# Variants of a minibinder against a Paenibacillus small acid-soluble spore protein

The starting design was an 89-residue minibinder that set two helices against a mostly helical, acidic face of the small acid-soluble spore protein (thioredoxin-like protein) from Paenibacillus.

Target sequence: MKPHYESSLRTNSTVDQAHDSVTKLHNAVSQALSHPDEQTIAQAENSLEHAEEAVSHAPEGSVDDHGVELVEERLADEQERLAGLKQQPGGFED

Starting binder sequence: SLAEVEERIRRIQERIRSTVDAARQLITQLRALVRAYQQPSASGEQRRQIARRMKMIKSALRTALARLKTLLRMLARAVAERARLRAAQ

The predicted pose of the binder on its target:
Amino acid sequence: MKPHYESSLRTNSTVDQAHDSVTKLHNAVSQALSHPDEQTIAQAENSLEHAEEAVSHAPEGSVDDHGVELVEERLADEQERLAGLKQQPGGFED
Amino acid sequence: SLAEVEERIRRIQERIRSTVDAARQLITQLRALVRAYQQPSASGEQRRQIARRMKMIKSALRTALARLKTLLRMLARAVAERARLRAAQ
Repeated sequence: MKPHYESSLRTNSTVDQAHDSVTKLHNAVSQALSHPDEQTIAQAENSLEHAEEAVSHAPEGSVDDHGVELVEERLADEQERLAGLKQQPGGFED
Repeated sequence: SLAEVEERIRRIQERIRSTVDAARQLITQLRALVRAYQQPSASGEQRRQIARRMKMIKSALRTALARLKTLLRMLARAVAERARLRAAQ
């Protein structure tokens, strides 16, 4: 309702929103890899939840499978990075 | 092309297999931690340390399973594309 002014009337597709969420996830995972602690890992987990939700909605706003495929692949890459970090016993790798 | 889609399917299947293998390793680790937690000789501090590791392993397993779900969606899309290309021939 409120943010439909000219600069805010542009709507992002669900694919664009998913890419934004995965980019935020990528940054949070990178921070957790560089500075692993309870806070950075929790932030990465929160970003993952949001990215998974956004990617799950990507097909709803697109008939173009290529856009959805790309963001799904990006998500899978970040999930792999974060899972690897969580597996290490108390280890901070940087 | 059909050859490109089939190659993509093979790569996704390899990632699925790798993800399943990682999950199996996490389960093996978790079972070992449960056994260590249950030993009568374990101190309270040792049990607390084991519990913290179990929490992280469970979290890693959840993330690996979420990755598997994502890879299965990617596989379903690639298989559907293969079917479309075959129908167009």

All structures and effects on binding were predicted computationally, not measured. The binder's second helix supplied most of the interface, running from Met56 and Ser59 beside target Lys86 to Arg77 and Arg84 beside target Asp65. On its first helix, Arg8 and Arg15 formed salt bridges, and Leu26 rested against target Gln87. All mutations were in the binder, and each design was compared with its parent, the best design up to that point.

Design 1. Mutating serine 59 to lysine and arginine 73 to tyrosine lowered computed binding. Ser59 had hydrogen-bonded to target Glu45 and Lys86, while Arg73 only grazed the target. Lysine may have been repelled by target Lys86, but the complex could not be modelled reliably.

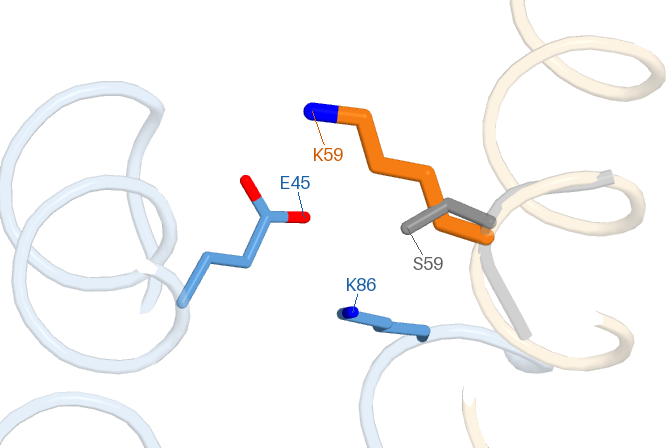
Serine 59 to lysine, overlaid on the parent's pose, with the old side chain gray, the new one orange, and target Glu45 and Lys86 blue. Here and below, any dashes link polar atoms that lie close in one sampled model; the text counts only contacts that most of the models share.

Design 2. With leucine 26 changed to asparagine and arginine 53 to glutamate, computed binding went down. The original residues had lain against target Gln87 and near Pro89, respectively. No dependable pose emerged, although added negative charge may have suited the acidic target poorly.

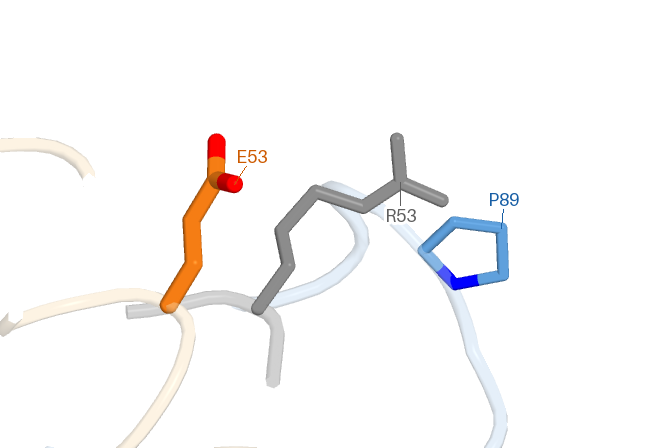
Arginine 53 to glutamate, beside target Pro89.

Design 3. Methionine 56 to glutamate, paired with isoleucine 57 to leucine, reduced computed binding. Met56 had packed against target Lys86, whereas Ile57 had no consistent partner. Losing methionine's nonpolar surface was a plausible cause, but the new placement was uncertain.

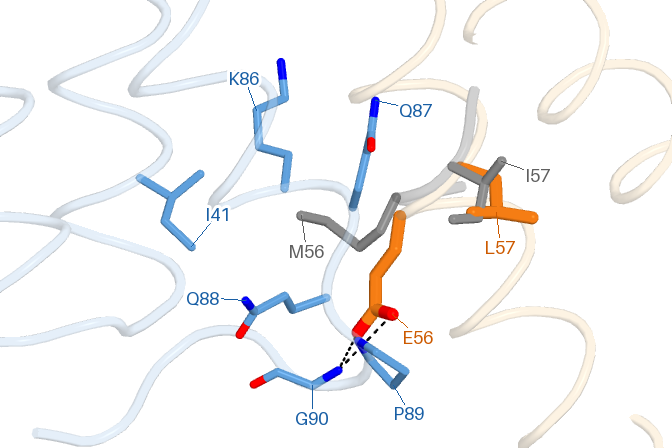
Methionine 56 to glutamate and isoleucine 57 to leucine, near target Ile41, Lys86 and Gln87.

Design 4. Changing serine 59 to tyrosine and arginine 62 to tryptophan sent computed binding down. The pair removed a positive charge close to target Lys86, but also the serine bonded to it. Two aromatic rings may have crowded the site, though no trustworthy pose was available to show this.

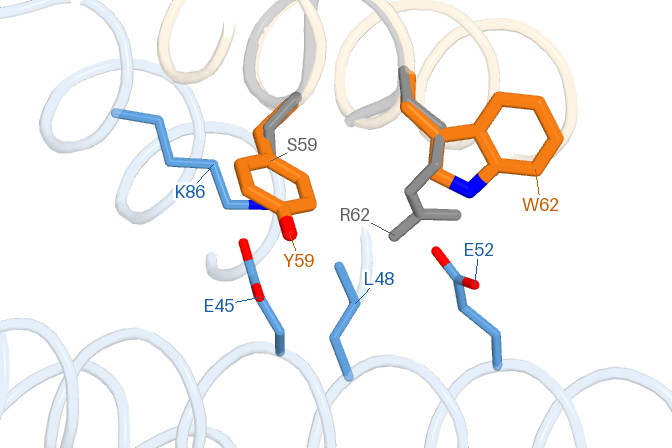
Serine 59 to tyrosine and arginine 62 to tryptophan, overlaid on the parent's pose with target Glu45, Leu48, Glu52 and Lys86.

Design 5. After mutation of alanine 66 to tyrosine and arginine 73 to lysine, computed binding fell. Ala66 had brushed target Glu52 and Gln79, perhaps leaving too little room for a ring. The binder could not be placed with confidence.

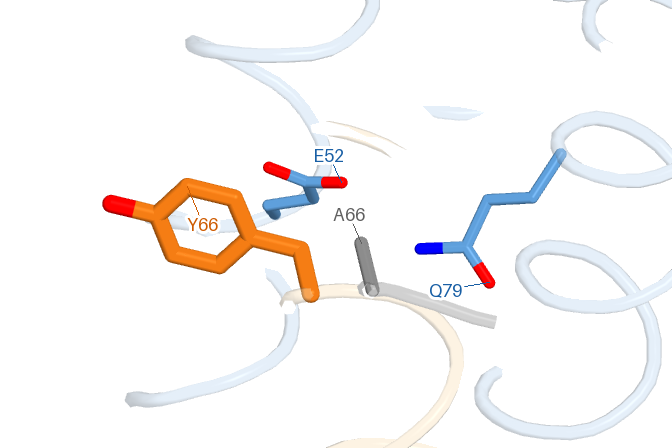
Alanine 66 to tyrosine, beside target Glu52 and Gln79.

Design 6. Leucine 26 to serine and alanine 66 to glycine together raised computed binding sharply. Ser26 replaced packing with a hydrogen bond to target Gln87, and the Gly66 backbone bonded to target Gln79. Binder Arg67 gained packing and a hydrogen bond at target Ala76, while Arg15 traded target Glu80 for Glu73. Smaller residues probably let the helices settle closer, although neither mutation was tested alone. This design became the parent.

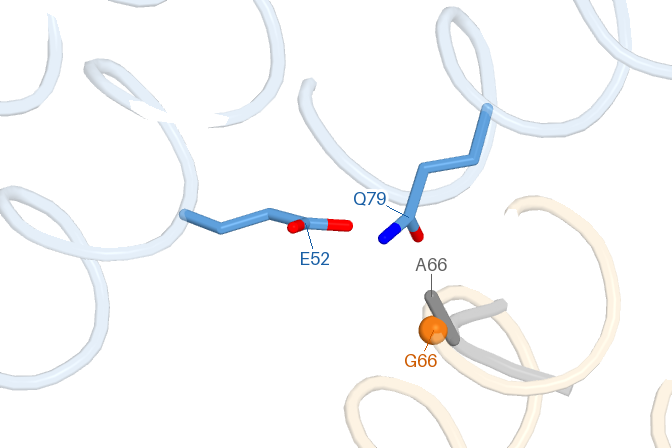
Alanine 66 to glycine, beside target Glu52 and Gln79.

Design 7. Mutating glycine 66 to glutamine and arginine 84 to glutamate drove computed binding far down. Gln66 leaned on target Glu52 without the backbone bond to Gln79, and Glu84 lost the salt bridge to target Asp65. Added bulk, reversed charge or both could have been responsible.

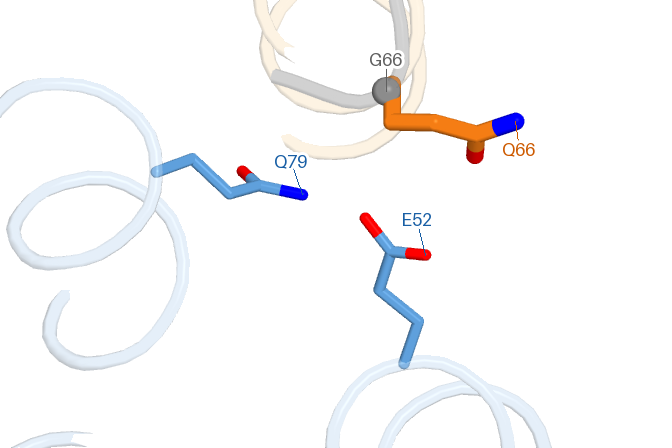
Glycine 66 to glutamine, beside target Glu52 and Gln79.

Design 8. Alanine 22 to valine with isoleucine 57 to valine produced a large drop in computed binding. Both positions had marginal contact at most, before and after. Binder Arg67 and Arg77 lost packing against target Ala76 and Asp65, respectively, but the contacts did not explain so large an effect.

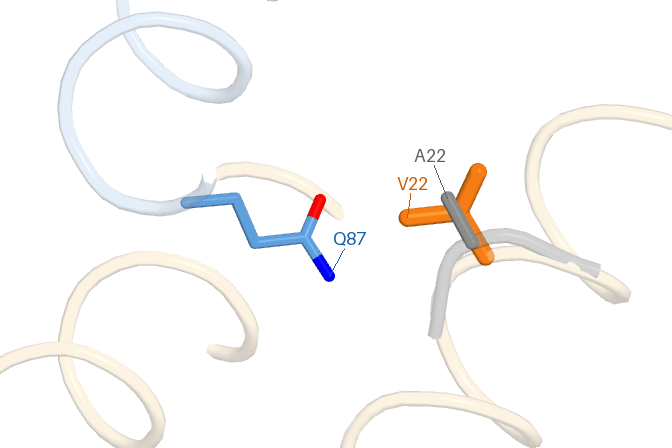
Alanine 22 to valine, beside target Gln87.

Design 9. Changing methionine 56 to phenylalanine and serine 59 to leucine left computed binding about level. Phe56 kept contact with target Ile41 and reached Leu85, while Leu59 packed against target Glu45 and Leu82. New nonpolar contacts may have offset the loss of serine's hydrogen bonds. The parent was retained.

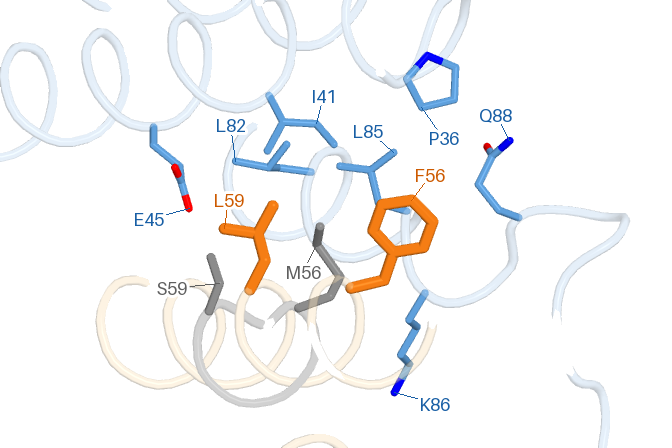
Methionine 56 to phenylalanine and serine 59 to leucine, among target Ile41, Glu45, Leu82, Leu85 and Lys86.

Design 10. With methionine 56 mutated to arginine and serine 59 to threonine, computed binding fell steeply. Arg56 left target Ile41 and Lys86 and lay against the loop at Gly91 and Phe92. Thr59 touched target Glu45 and Lys86 without hydrogen-bonding to them, apparently with too little new packing to compensate.

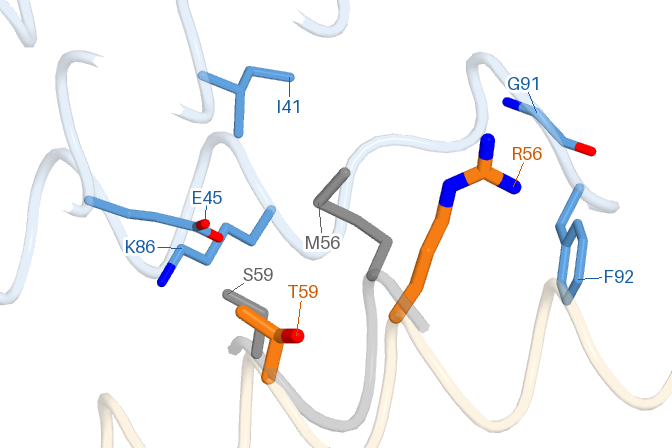
Methionine 56 to arginine and serine 59 to threonine, among target Ile41, Glu45, Lys86, Gly91 and Phe92.

Design 11. Serine 59 to alanine and arginine 73 to alanine greatly lowered computed binding. Ala59 still touched target Lys86, but the hydrogen bonds to it and Glu45 were gone. Position 73 remained peripheral, making the missing hydroxyl a plausible but unisolated cause.

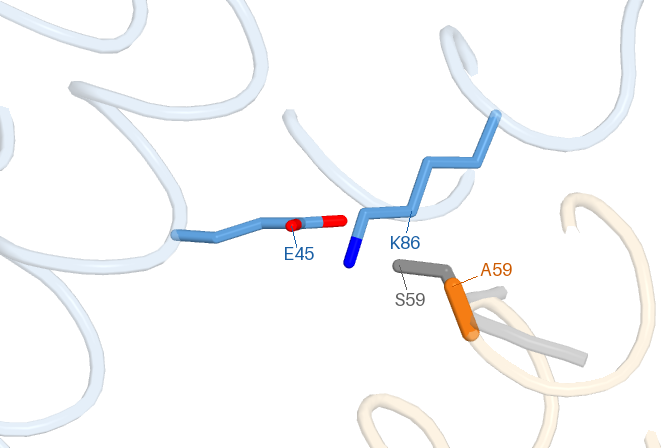
Serine 59 to alanine, beside target Glu45 and Lys86.

Design 12. On mutation of arginine 15 to lysine and glutamine 49 to arginine, computed binding went up. Lys15 kept the salt bridge to target Glu73 but not Asp77, and Arg49 just reached target Glu93. Binder Arg53 gained a hydrogen bond to the backbone of target Lys86, so the benefit may have been indirect. Both mutations were carried forward in the new parent.

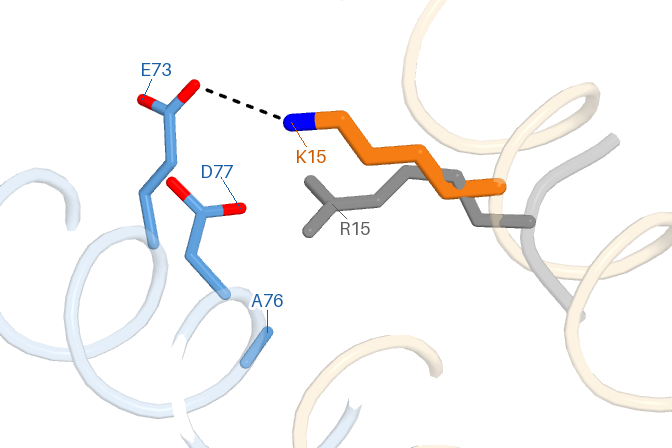
Arginine 15 to lysine, near target Glu73, Ala76 and Asp77.

Design 13. Serine 18 to arginine with glutamine 29 to asparagine made little difference to computed binding. Arg18 gained a glancing contact with target Glu80, and Asn29 lost one with target Gln87, suggesting that both lay at the rim of the interface. Neither was kept.

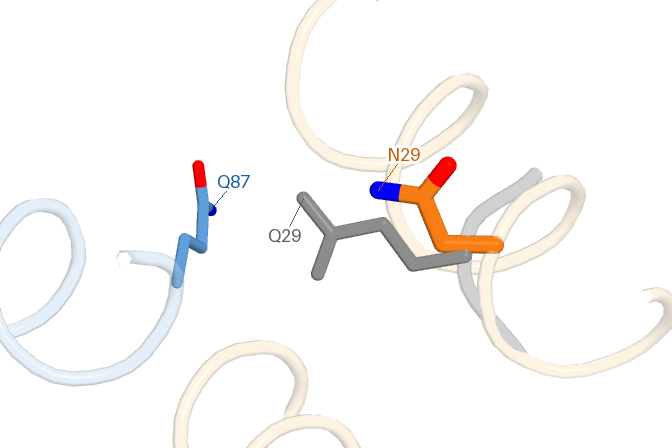
Glutamine 29 to asparagine, beside target Gln87.

Design 14. After arginine 49 was changed to glycine and leucine 71 to valine, computed binding held roughly steady, and the parent stayed. The faint contact with target Glu93 vanished and Val71 only skimmed target Ala76. Binder Thr70 now packed there and Lys15 reached target Asp77, possibly compensating.

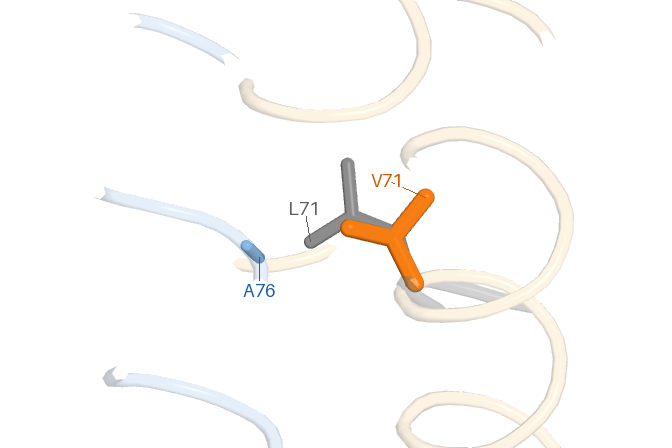
Leucine 71 to valine, beside target Ala76.

Design 15. Alanine 22 to glycine and serine 26 to proline left computed binding essentially unchanged. Both positions lost hydrogen bonds to target Gln87, although Pro26 packed against it. New contacts from the second helix to target Ala76, Gln79 and Ala83 may have balanced the loss. The mutations were not carried forward.

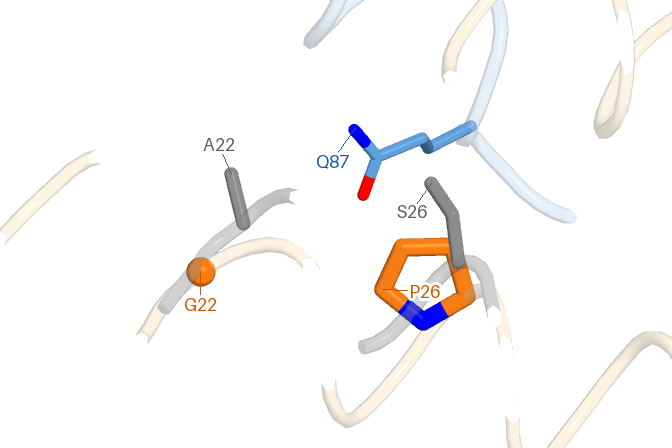
Serine 26 to proline and alanine 22 to glycine, beside target Gln87.

Design 16. Lysine 15 to arginine, combined with alanine 60 to aspartate, brought computed binding far down. Arg15 formed salt bridges with target Asp77 and Glu80, and Asp60 with target Lys86, yet binder Ala22, Ser26 and Arg53 lost hydrogen bonds around target Lys86 and Gln87. A charge in place of the small alanine may have disturbed that network, though the two effects were not separated.

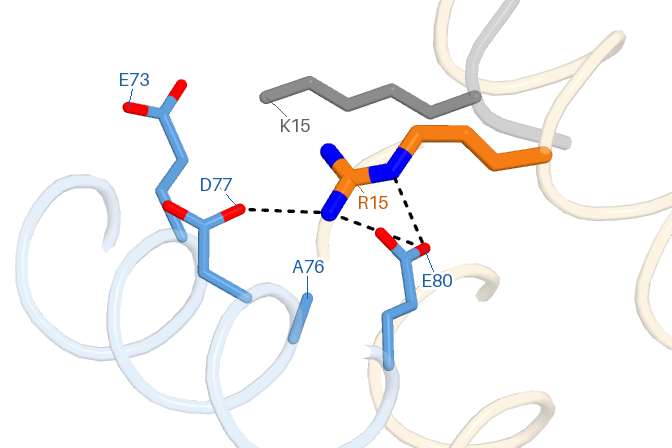
Lysine 15 to arginine, near target Glu73, Ala76, Asp77 and Glu80.

Design 12 was the best overall, carrying Lys15, Ser26, Arg49 and Gly66. Its computed binding was far above that of the starting design, and its interface was predicted with confidence.

Final binder sequence: SLAEVEERIRRIQEKIRSTVDAARQSITQLRALVRAYQQPSASGEQRRRIARRMKMIKSALRTALGRLKTLLRMLARAVAERARLRAAQ

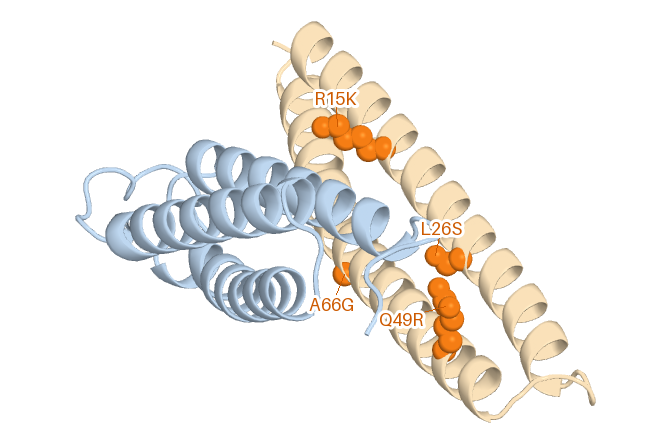
The final complex, with the target pale blue, the binder pale orange, and side chains that differ from the start as orange spheres.

The predictions favored a binder with positive side chains along the target's acidic helix. Binder Arg8, Lys15, Arg67 and Arg84 paired with target Glu69, Glu73, Glu80 and Asp65, respectively, and binder Arg73 and Arg77 with target Glu72. In the middle, binder Thr63, Gly66 and Thr70 hydrogen-bonded to target Gln79. Small residues were favored jointly at binder positions 26 and 66, while positions 18, 29, 49 and 71 tolerated the changes tried.

Around target Ile41, Glu45 and Lys86, the predictions favored a nonpolar residue at binder position 56, alanine at 60 and a hydrogen-bonding serine at 59, although Leu59 was tolerated alongside Phe56. They disfavored designs with bulk at 66, charge at 56, 59 or 60, or glutamate at 53 or 84, as well as the seemingly mild pair of valines at 22 and 57. Because every design carried two mutations, these preferences for individual positions remained inferences.